# Mutating a nanobody against a Dyadobacter lysozyme inhibitor domain

The starting design was a 115-residue nanobody, placed with all three CDRs and part of its framework against a C-type lysozyme inhibitor domain-containing protein from Dyadobacter. All structures and binding effects described here were computed, and none was measured.

Target sequence: MTARLLAFELTFCIAASLHGCSKNEPAVMCTEEFRSVTLLVPGDSLTTAYTVRLSNSDTIRYSQRWGLGGNHYIVLDDSYQPKLSGGVDNFRFIGTRAGQVVVSEDYVIKADQCHIEKISGKTEL

Starting nanobody: QLQLVESGGGLVQAGGSMRLSCAASRNVEDYIMGWHRQAPGKQRELVAKIFGGRTDEADSVKGRFTISRDNTKNTVYLQMNSLKVEDTAVYYCAALKIYDSANYWGQGTQVTVSS

Co-folded model of the target and the binder:
């Protein structure tokens, strides 16, 4: 039957095309958004704040001077996306006042090829 | 050591445009790069930041100022359009590496906007 021969050639061409199509997939295009996970902490300003990636003890510190306004603290932002790309992990935000820990909040955060995304964790205290 | 050198500041009329440049002494792709400014009698404030292809600008300048970078030249730019007298400040290039809390600063460049 000529249909089986055509299906075989189409299957071979489709397989070759799929292999070539994988080679020709467009690069992932990311939005220019600088995405952030933040926490509103009521009361006096924290004197220090940092985030720990619990699986490897990476310590991530954002100076207060690197916020673009508002009274929210950055837990993690897209500057960390390359280190988390394709993964998910547990993070802990630590805030102090005058040397005393007054905030300890846990987050689950994932990253795709472009941005981070909060899976769980508070937006405000 | 990372060194940052700003250029492009000066005097400009209100409504005008100016571009600041920040030359880094080495590759800065792993840094958050930013422009801060300090007006007379004011605290230094972040104006814009960039990491990779991601940018953000302060609300007071959004739509007027654009941060960009050229990684082949290790240079970060601030395009300032529709300048206002209140944009008068010393502008500082800055770099942050979040792992070691290292902040690096340029010497600053004066921008003066006359009415």
């Amino acid at each position: 039957m000529t249909a089986r021969l055509l299906a075989f050639e189409l299957t071979f061409c489709i397989a070759a095309s799929l292999h070539g199509c994988s080679k020709n997939e467009p690069a992932v295009m990311c939005t220019e958004e600088f995405r952030s996970v933040t926490l509103l902490v009521p009361g006096d300003s924290l004197t220090t704040a940092y985030t720990v990636r619990l699986s490897n003890s990476d310590t991530i510190r954002y100076s207060q001077r690197w916020g673009l306004g508002g009274n929210h603290y950055i837990v993690l932002d897209d500057s960390y996306q390359p280190k988390l790309s394709g993964g998910v992990d547990n993070f802990r935000f630590i805030g102090t006042r005058a040397g005393q820990v007054v905030v300890s909040e846990d987050y689950v955060i994932k990253a795709d090829q472009c941005h981070i995304e909060k899976i769980s964790g508070k937006t405000e205290l | 050591q990372l060194q940052l050198v700003e250029s492009g500041g000066g005097l400009v009329q209100a409504g005008g445009s100016m571009r600041l440049s920040c030359a880094a002494s080495r590759n800065v792709e792993d840094y958050i790069m930013g422009w801060h400014r300090q007006a007379p009698g004011k605290q230094r404030e972040l104006v814009a930041k960039i990491f990779g292809g991601r940018t953000d600008e302060a609300d007071s300048v959004k739509g007027r100022f654009t941060i960009s970078r050229d990684n082949t030249k290790n240079t970060v730019y601030l395009q300032m359009n529709s300048l206002k007298v209140e944009d008068t400040a010393v502008y500082y290039c800055a770099a942050l590496k979040i792992y070691d809390s290292a902040n690096y600063w340029g010497q600053g460049t004066q921008v003066t906007v006359s009415s």

Residues are numbered sequentially along each chain, without an antibody numbering scheme. Target W66 lay at the center of the site, surrounded by binder I32, H36, L46, K49, A94 and L96 and hydrogen-bonded to binder N103. On one side, CDR2 met the target's E32–F34 loop and D78–K83 helix. On the other, CDR3 reached target I60–Y62, along with Y80 and K83 of the same helix.

In each round, mutations were made in the best design so far, called the reference, and the variant was compared with it.

## The CDR2 edge and the target's E32–F34 loop

Round 1 tested T55F, and with this mutation the nanobody was predicted to outperform the starting design as a binder. Binder T55 had made a backbone hydrogen bond to target E32. Phenylalanine kept it, packed against E32 and added a backbone bond to target F34. Next door, binder R54 lost its salt bridge to target D78 but settled against E32 and H115. Closer pairing with the target loop probably outweighed the lost charge pair, and T55F became the reference.

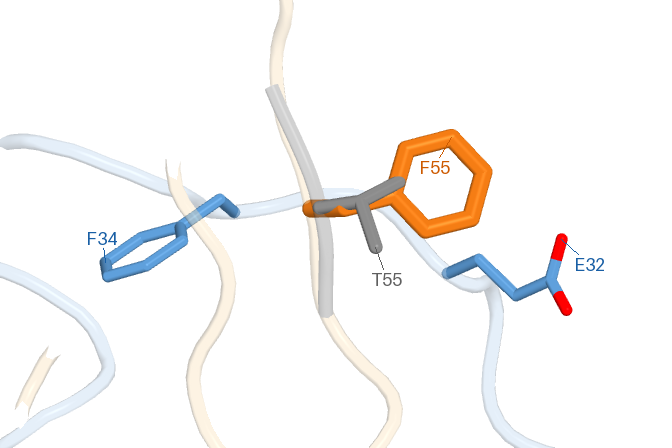
T55F beside target E32 and F34, with the old side chain in gray, the new one in orange and target residues in blue. Here and below, any dashes link polar atoms that lie close in one sampled model; the description keeps to bonds found in a majority of the models.

In round 2, the R54F+Y99W change was predicted to hurt binding severely. Phenylalanine at binder position 54 spread along target C30–F34, but gave up arginine's contact with D78 and its hydrogen bonds to Q81 and the C114 backbone. In CDR3, tryptophan kept tyrosine's contact with target K83 and lost that with Y80. A nonpolar ring seemed a poor substitute for arginine among acidic residues, although either mutation could have caused the loss. Neither was kept.

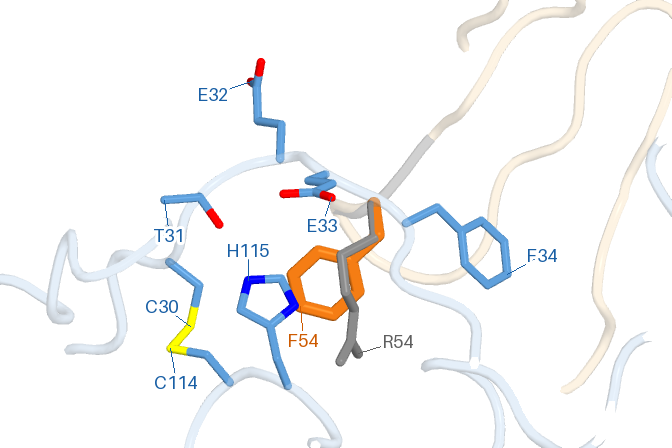
R54F with target residues C30 through F34, C114 and H115.

## CDR1 and the target's helices

The complex with the G34E variant of round 3 was predicted to bind less tightly than that of the reference. Binder G34 had only grazed target W66. Glutamate found a hydrogen bond to target S63, and new contacts appeared elsewhere, including a hydrogen bond from binder Q43 to target R65. However, binder I32 and H36 both came away from W66, and I32 also left target F34. The larger, charged side chain appeared to disturb the packing around the tryptophan, and glycine was retained.

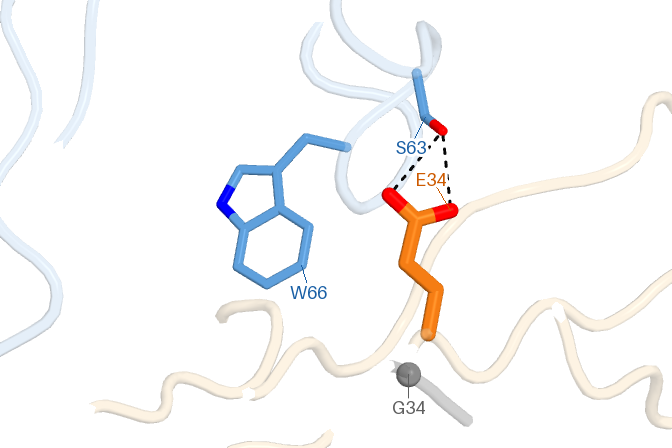
G34E with target S63 and W66.

Introducing I32L+Y99D in round 4 increased the predicted affinity. Binder L32 touched the same target residues as isoleucine had: F34, W66 and S79. At binder position 99, tyrosine's packing against target Y80 and K83 gave way to a salt bridge between aspartate and K83, while binder F55 lost its backbone bond to target F34. The charge pair was a plausible source of the gain, but leucine's different shape might also have helped. Both mutations joined T55F in the reference.

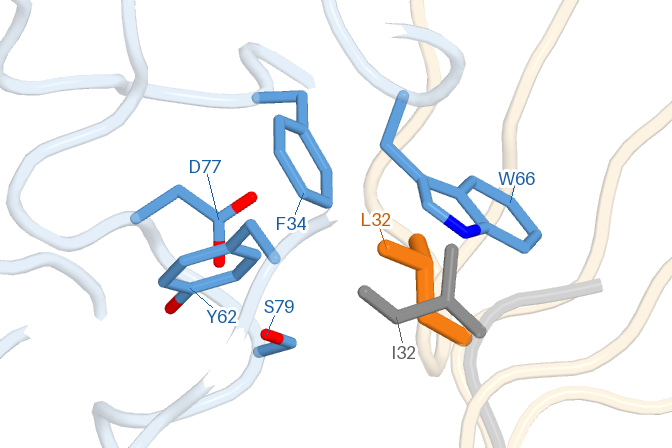
I32L among target F34, Y62, W66, D77 and S79.

Round 5 tried L32I+F51K, and the reference was predicted to remain much the better binder. Binder F51 had rested against target F34, S79 and P82, a largely nonpolar patch. The variant could not be placed reliably on the target, so its contacts were unknown. Because isoleucine had served at position 32 before, suspicion fell mainly on the exchange of an aromatic ring for a charged lysine.

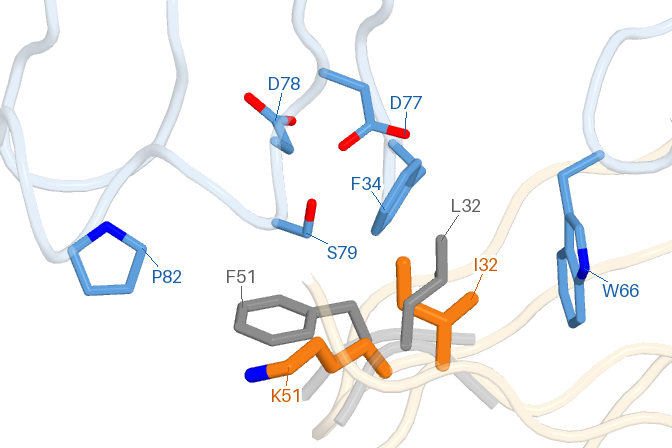
L32I+F51K with target F34, W66, S79 and P82.

The F51T change in round 6 greatly weakened predicted binding. Again no dependable pose emerged, but this time a single mutation was responsible. Threonine, short and partly polar, probably could not span the space between target F34 and P82 as the ring had. The reference stood.

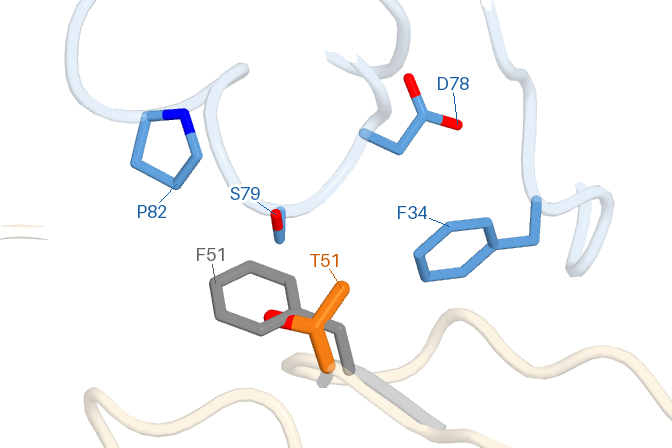
F51T with target F34, D78, S79 and P82.

## The CDR2 face and the surroundings of target W66

In round 7, the F51K+R54S complex was modelled as far less tightly bound than the reference complex. The pair removed both the binder's ring against the target helix and the arginine that bonded to target Q81 and C114. With no trustworthy structure, the loss could not be divided between them, and both were discarded.

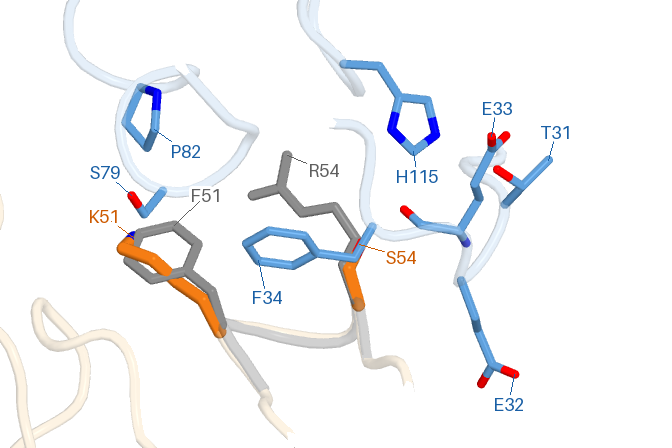
F51K+R54S laid onto the earlier design's pose, with target T31 through F34, S79, P82 and H115.

Introducing R54S+L96F in round 8 sharply decreased the predicted affinity. In the reference, binder R54 lay along target E32, E33, F34, D78 and H115, and binder L96 lay against target Y62 and W66. Serine lacked arginine's reach and charge, while phenylalanine added bulk in CDR3. The variant had no well-defined pose, and this round alone could not show which mutation was at fault. The pair was dropped.

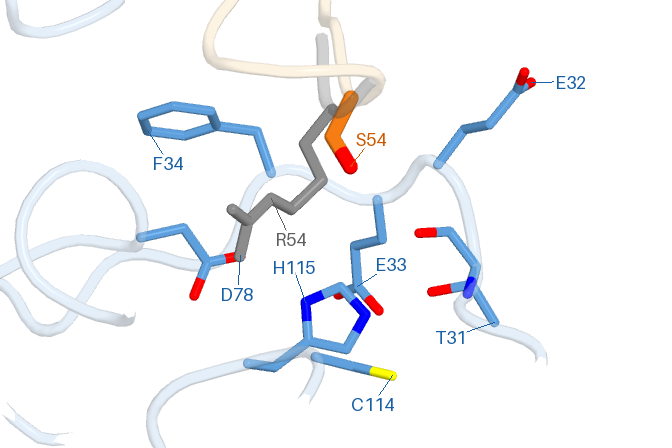
R54S laid onto the earlier design's pose, with target T31 through F34, D78, C114 and H115.

With F51N in round 9, the reference was expected to stay the better binder by a wide margin. Asparagine still touched target F34 and S79 but no longer reached P82. Nearby, binder K49 gained a salt bridge to target D77 while losing its hydrogen bond to the W66 backbone and its contact with L68. Together with F51T, this suggested that a small polar side chain could not replace the ring's broad hydrophobic surface.

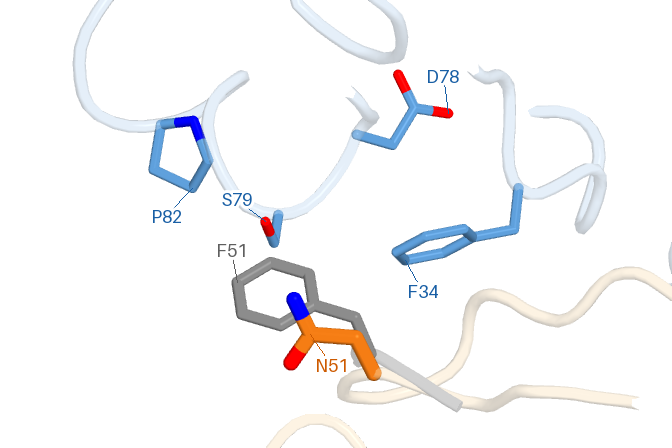
F51N with target F34, D78, S79 and P82.

The R54E+F55M change of round 10 was computed to hurt binding badly. No reliable complex was obtained. Judging from the reference, glutamate would have brought a negative charge close to target E32, E33 and D78, and methionine replaced the ring that lay against E32. Charge repulsion was a reasonable explanation, though the mutations were not separated. Neither was carried forward.

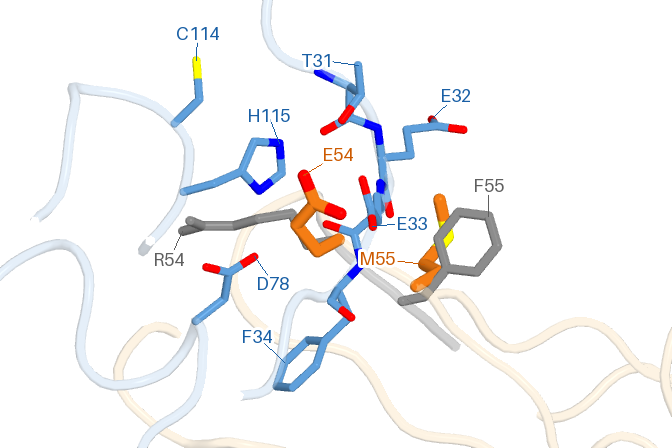
R54E+F55M laid onto the earlier design's pose, with target T31 through F34, D78, C114 and H115.

The D56V+A94F variant of round 11 was predicted to bind the target much less tightly than the reference did. Binder D56 had touched target L68, and the small binder A94 had sat directly against target W66. A phenyl ring in place of that methyl group may have crowded the tryptophan, but the pose was too uncertain to confirm this or to clear valine. The reference was unchanged.

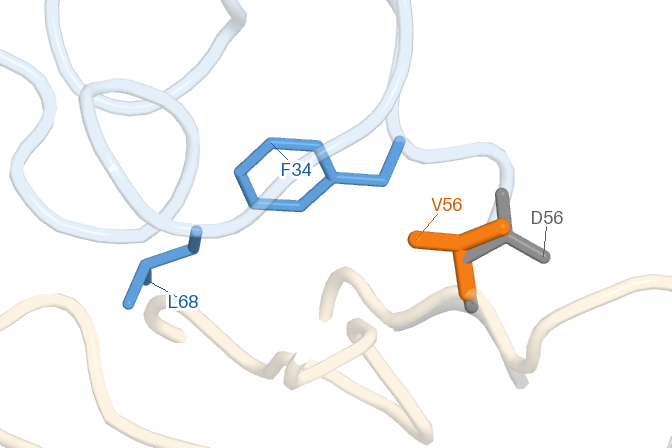
D56V with target F34 and L68.

Introducing M33L in round 12 left the predicted affinity about the same. Both methionine and leucine at this CDR1 position only brushed target W66, and a new contact between binder I98 and target S79 brought no evident benefit. A conservative exchange at the margin of the site seemed to be tolerated, and the reference kept methionine.

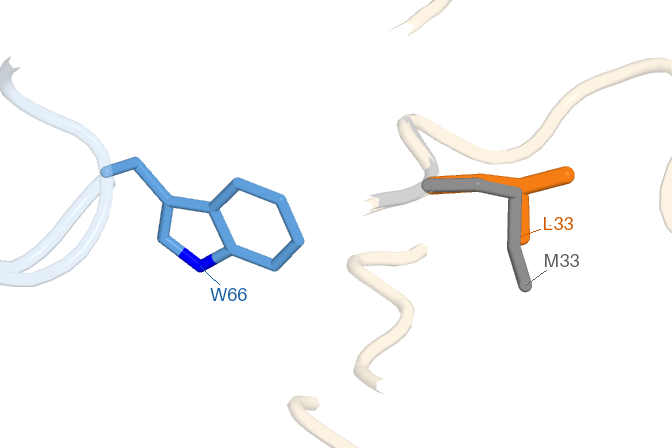
M33L beside target W66.

Round 13 tested A58M+A95N, and the reference was predicted to be by far the better binder. Binder A58 and A95 had made only glancing contact with target L68 and W66, respectively, and the variant could not be positioned with confidence. The contacts therefore did not explain the loss. Both alanines stayed.

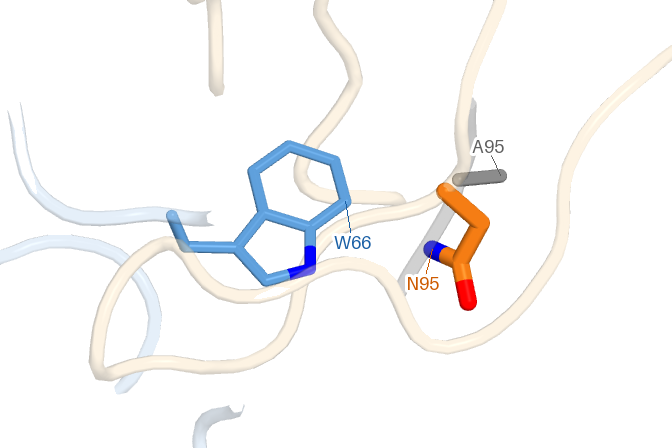
A95N laid onto the earlier design's pose, with target W66.

## The target's aromatic residues F34, Y62 and W66

In round 14, the L32W change was predicted to damage binding heavily. Binder L32 had fitted among target F34, W66 and S79, as isoleucine had before it. The variant gave no credible pose, and the simplest inference was that an indole was too large for a space suited to medium aliphatic side chains. Leucine was retained.

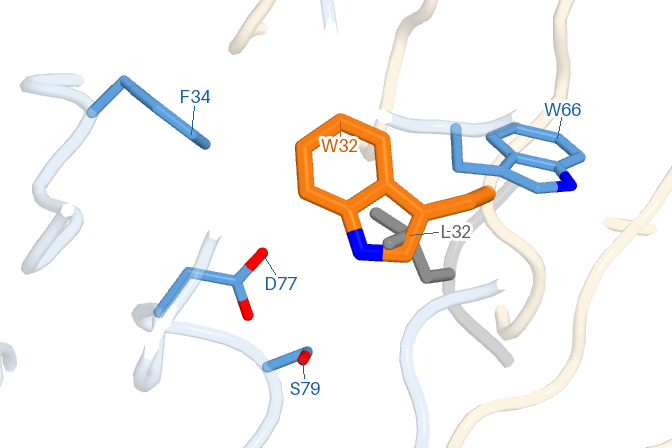
L32W with target F34, W66, D77 and S79.

The K49W complex of round 15 was computed to be far weaker than the reference complex. Binder K49 had lain against target F34 and L68 and hydrogen-bonded to the W66 backbone, a role suited to lysine's slender hydrocarbon stem and amino tip. A bulky, rigid tryptophan probably could not reproduce that arrangement, although its own contacts remained unresolved. The mutation was rejected.

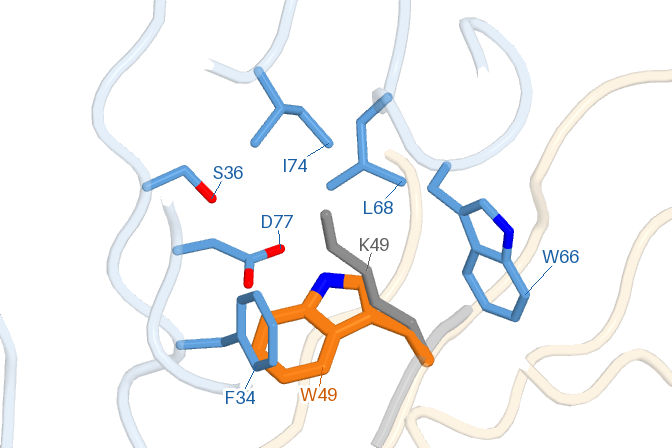
K49W laid onto the earlier design's pose, with target F34, S36, W66, L68, I74 and D77.

Introducing K49N+F51L in round 16 greatly decreased the expected affinity. Asparagine could still donate a hydrogen bond, but may have been too short to reach the target W66 backbone. Leucine kept binder position 51 hydrophobic, but offered no flat face to target F34 and P82. No firm pose was found, and either mutation might have been responsible, so leucine's merit at position 51 stayed unsettled. Neither was kept.

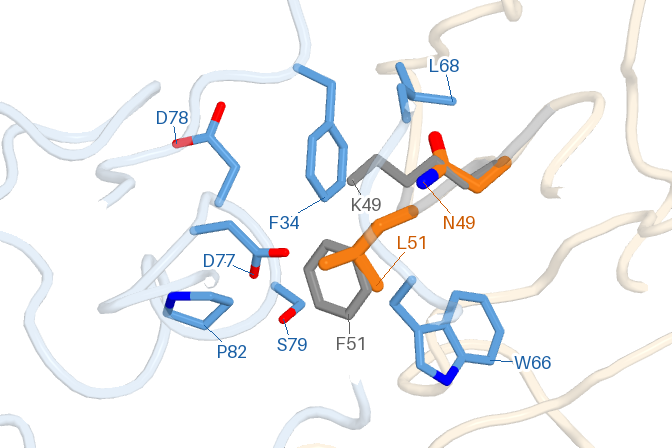
K49N+F51L laid onto the earlier design's pose, with target F34, W66, L68, D77 through S79 and P82.

With L96F in round 17, the nanobody was predicted to outperform the reference as a binder. Like leucine, binder F96 lay against target Y62 and W66, and its ring presumably fitted those aromatic neighbors more fully. Elsewhere, binder F51 gained contact with target D78, binder I98 touched target Y80, and binder F55 recovered its backbone bond to target F34. L96F entered the reference. Since round 8 had started from the same design, its large loss now pointed to R54S, which had apparently masked a useful mutation.

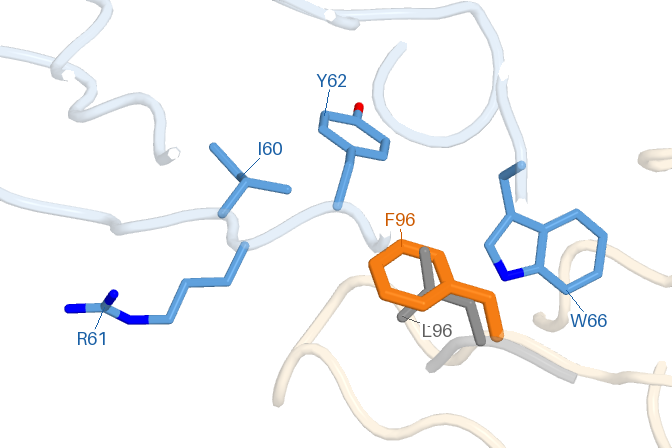
L96F with target I60, R61, Y62 and W66.

The K49E change in round 18 was predicted to hurt binding severely. Binder K49 had packed against target F34 and W66 while bonding to the W66 backbone, and the variant had no dependable pose. A glutamate carboxylate could not donate that hydrogen bond, and may also have been repelled by target D77, lysine's salt-bridge partner in the starting design. Lysine was retained.

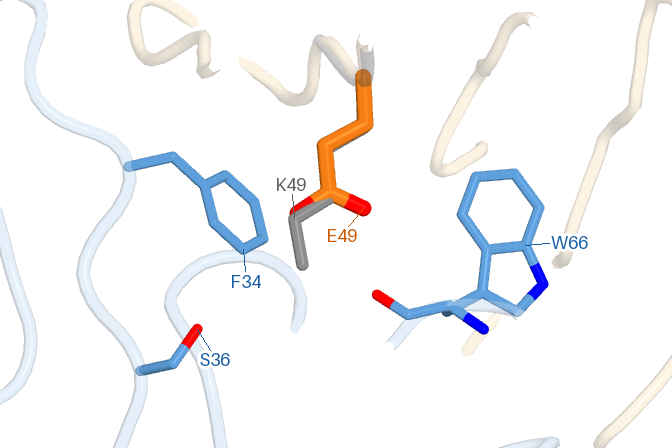
K49E laid onto the earlier design's pose, with target F34, S36 and W66.

## The interface as a whole

The best design carried I32L+T55F+L96F+Y99D. Its interface was modelled with confidence, and it was predicted to bind far better than the starting nanobody.

Final nanobody: QLQLVESGGGLVQAGGSMRLSCAASRNVEDYLMGWHRQAPGKQRELVAKIFGGRFDEADSVKGRFTISRDNTKNTVYLQMNSLKVEDTAVYYCAAFKIDDSANYWGQGTQVTVSS

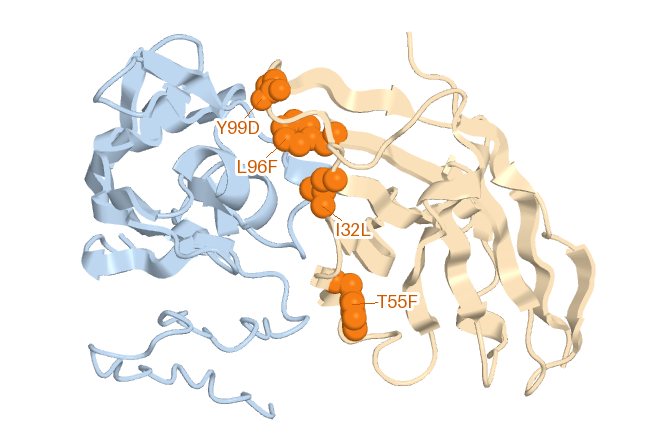
The whole final complex, with the target in pale blue, the binder in pale orange and the side chains that differ from the start as orange spheres.

The predictions favored a binder that enclosed target W66 and F34 with hydrophobic side chains of suitable size: a medium aliphatic residue at position 32 and phenylalanine at 96, with glycine at 34 and probably alanine at 94 leaving room. In CDR2 they favored lysine at 49 to reach the target W66 backbone, phenylalanine at 51 to bridge target F34 and P82, and arginine at 54 to lie among the target's acidic residues and bond to Q81 and C114. At the edges, they favored phenylalanine at 55, with its backbone paired to the target's E32–F34 loop, and aspartate at 99 opposite target K83, although that aspartate was introduced only together with I32L.

The predictions argued against small polar residues at binder position 51, tryptophan at 32 or 49, and glutamate at 34 or 49. Every variant lacking R54 also fared far worse, although each carried a second mutation. The favored designs kept binder K49, F51 and R54 intact and adjusted the packing and charge pairing around them.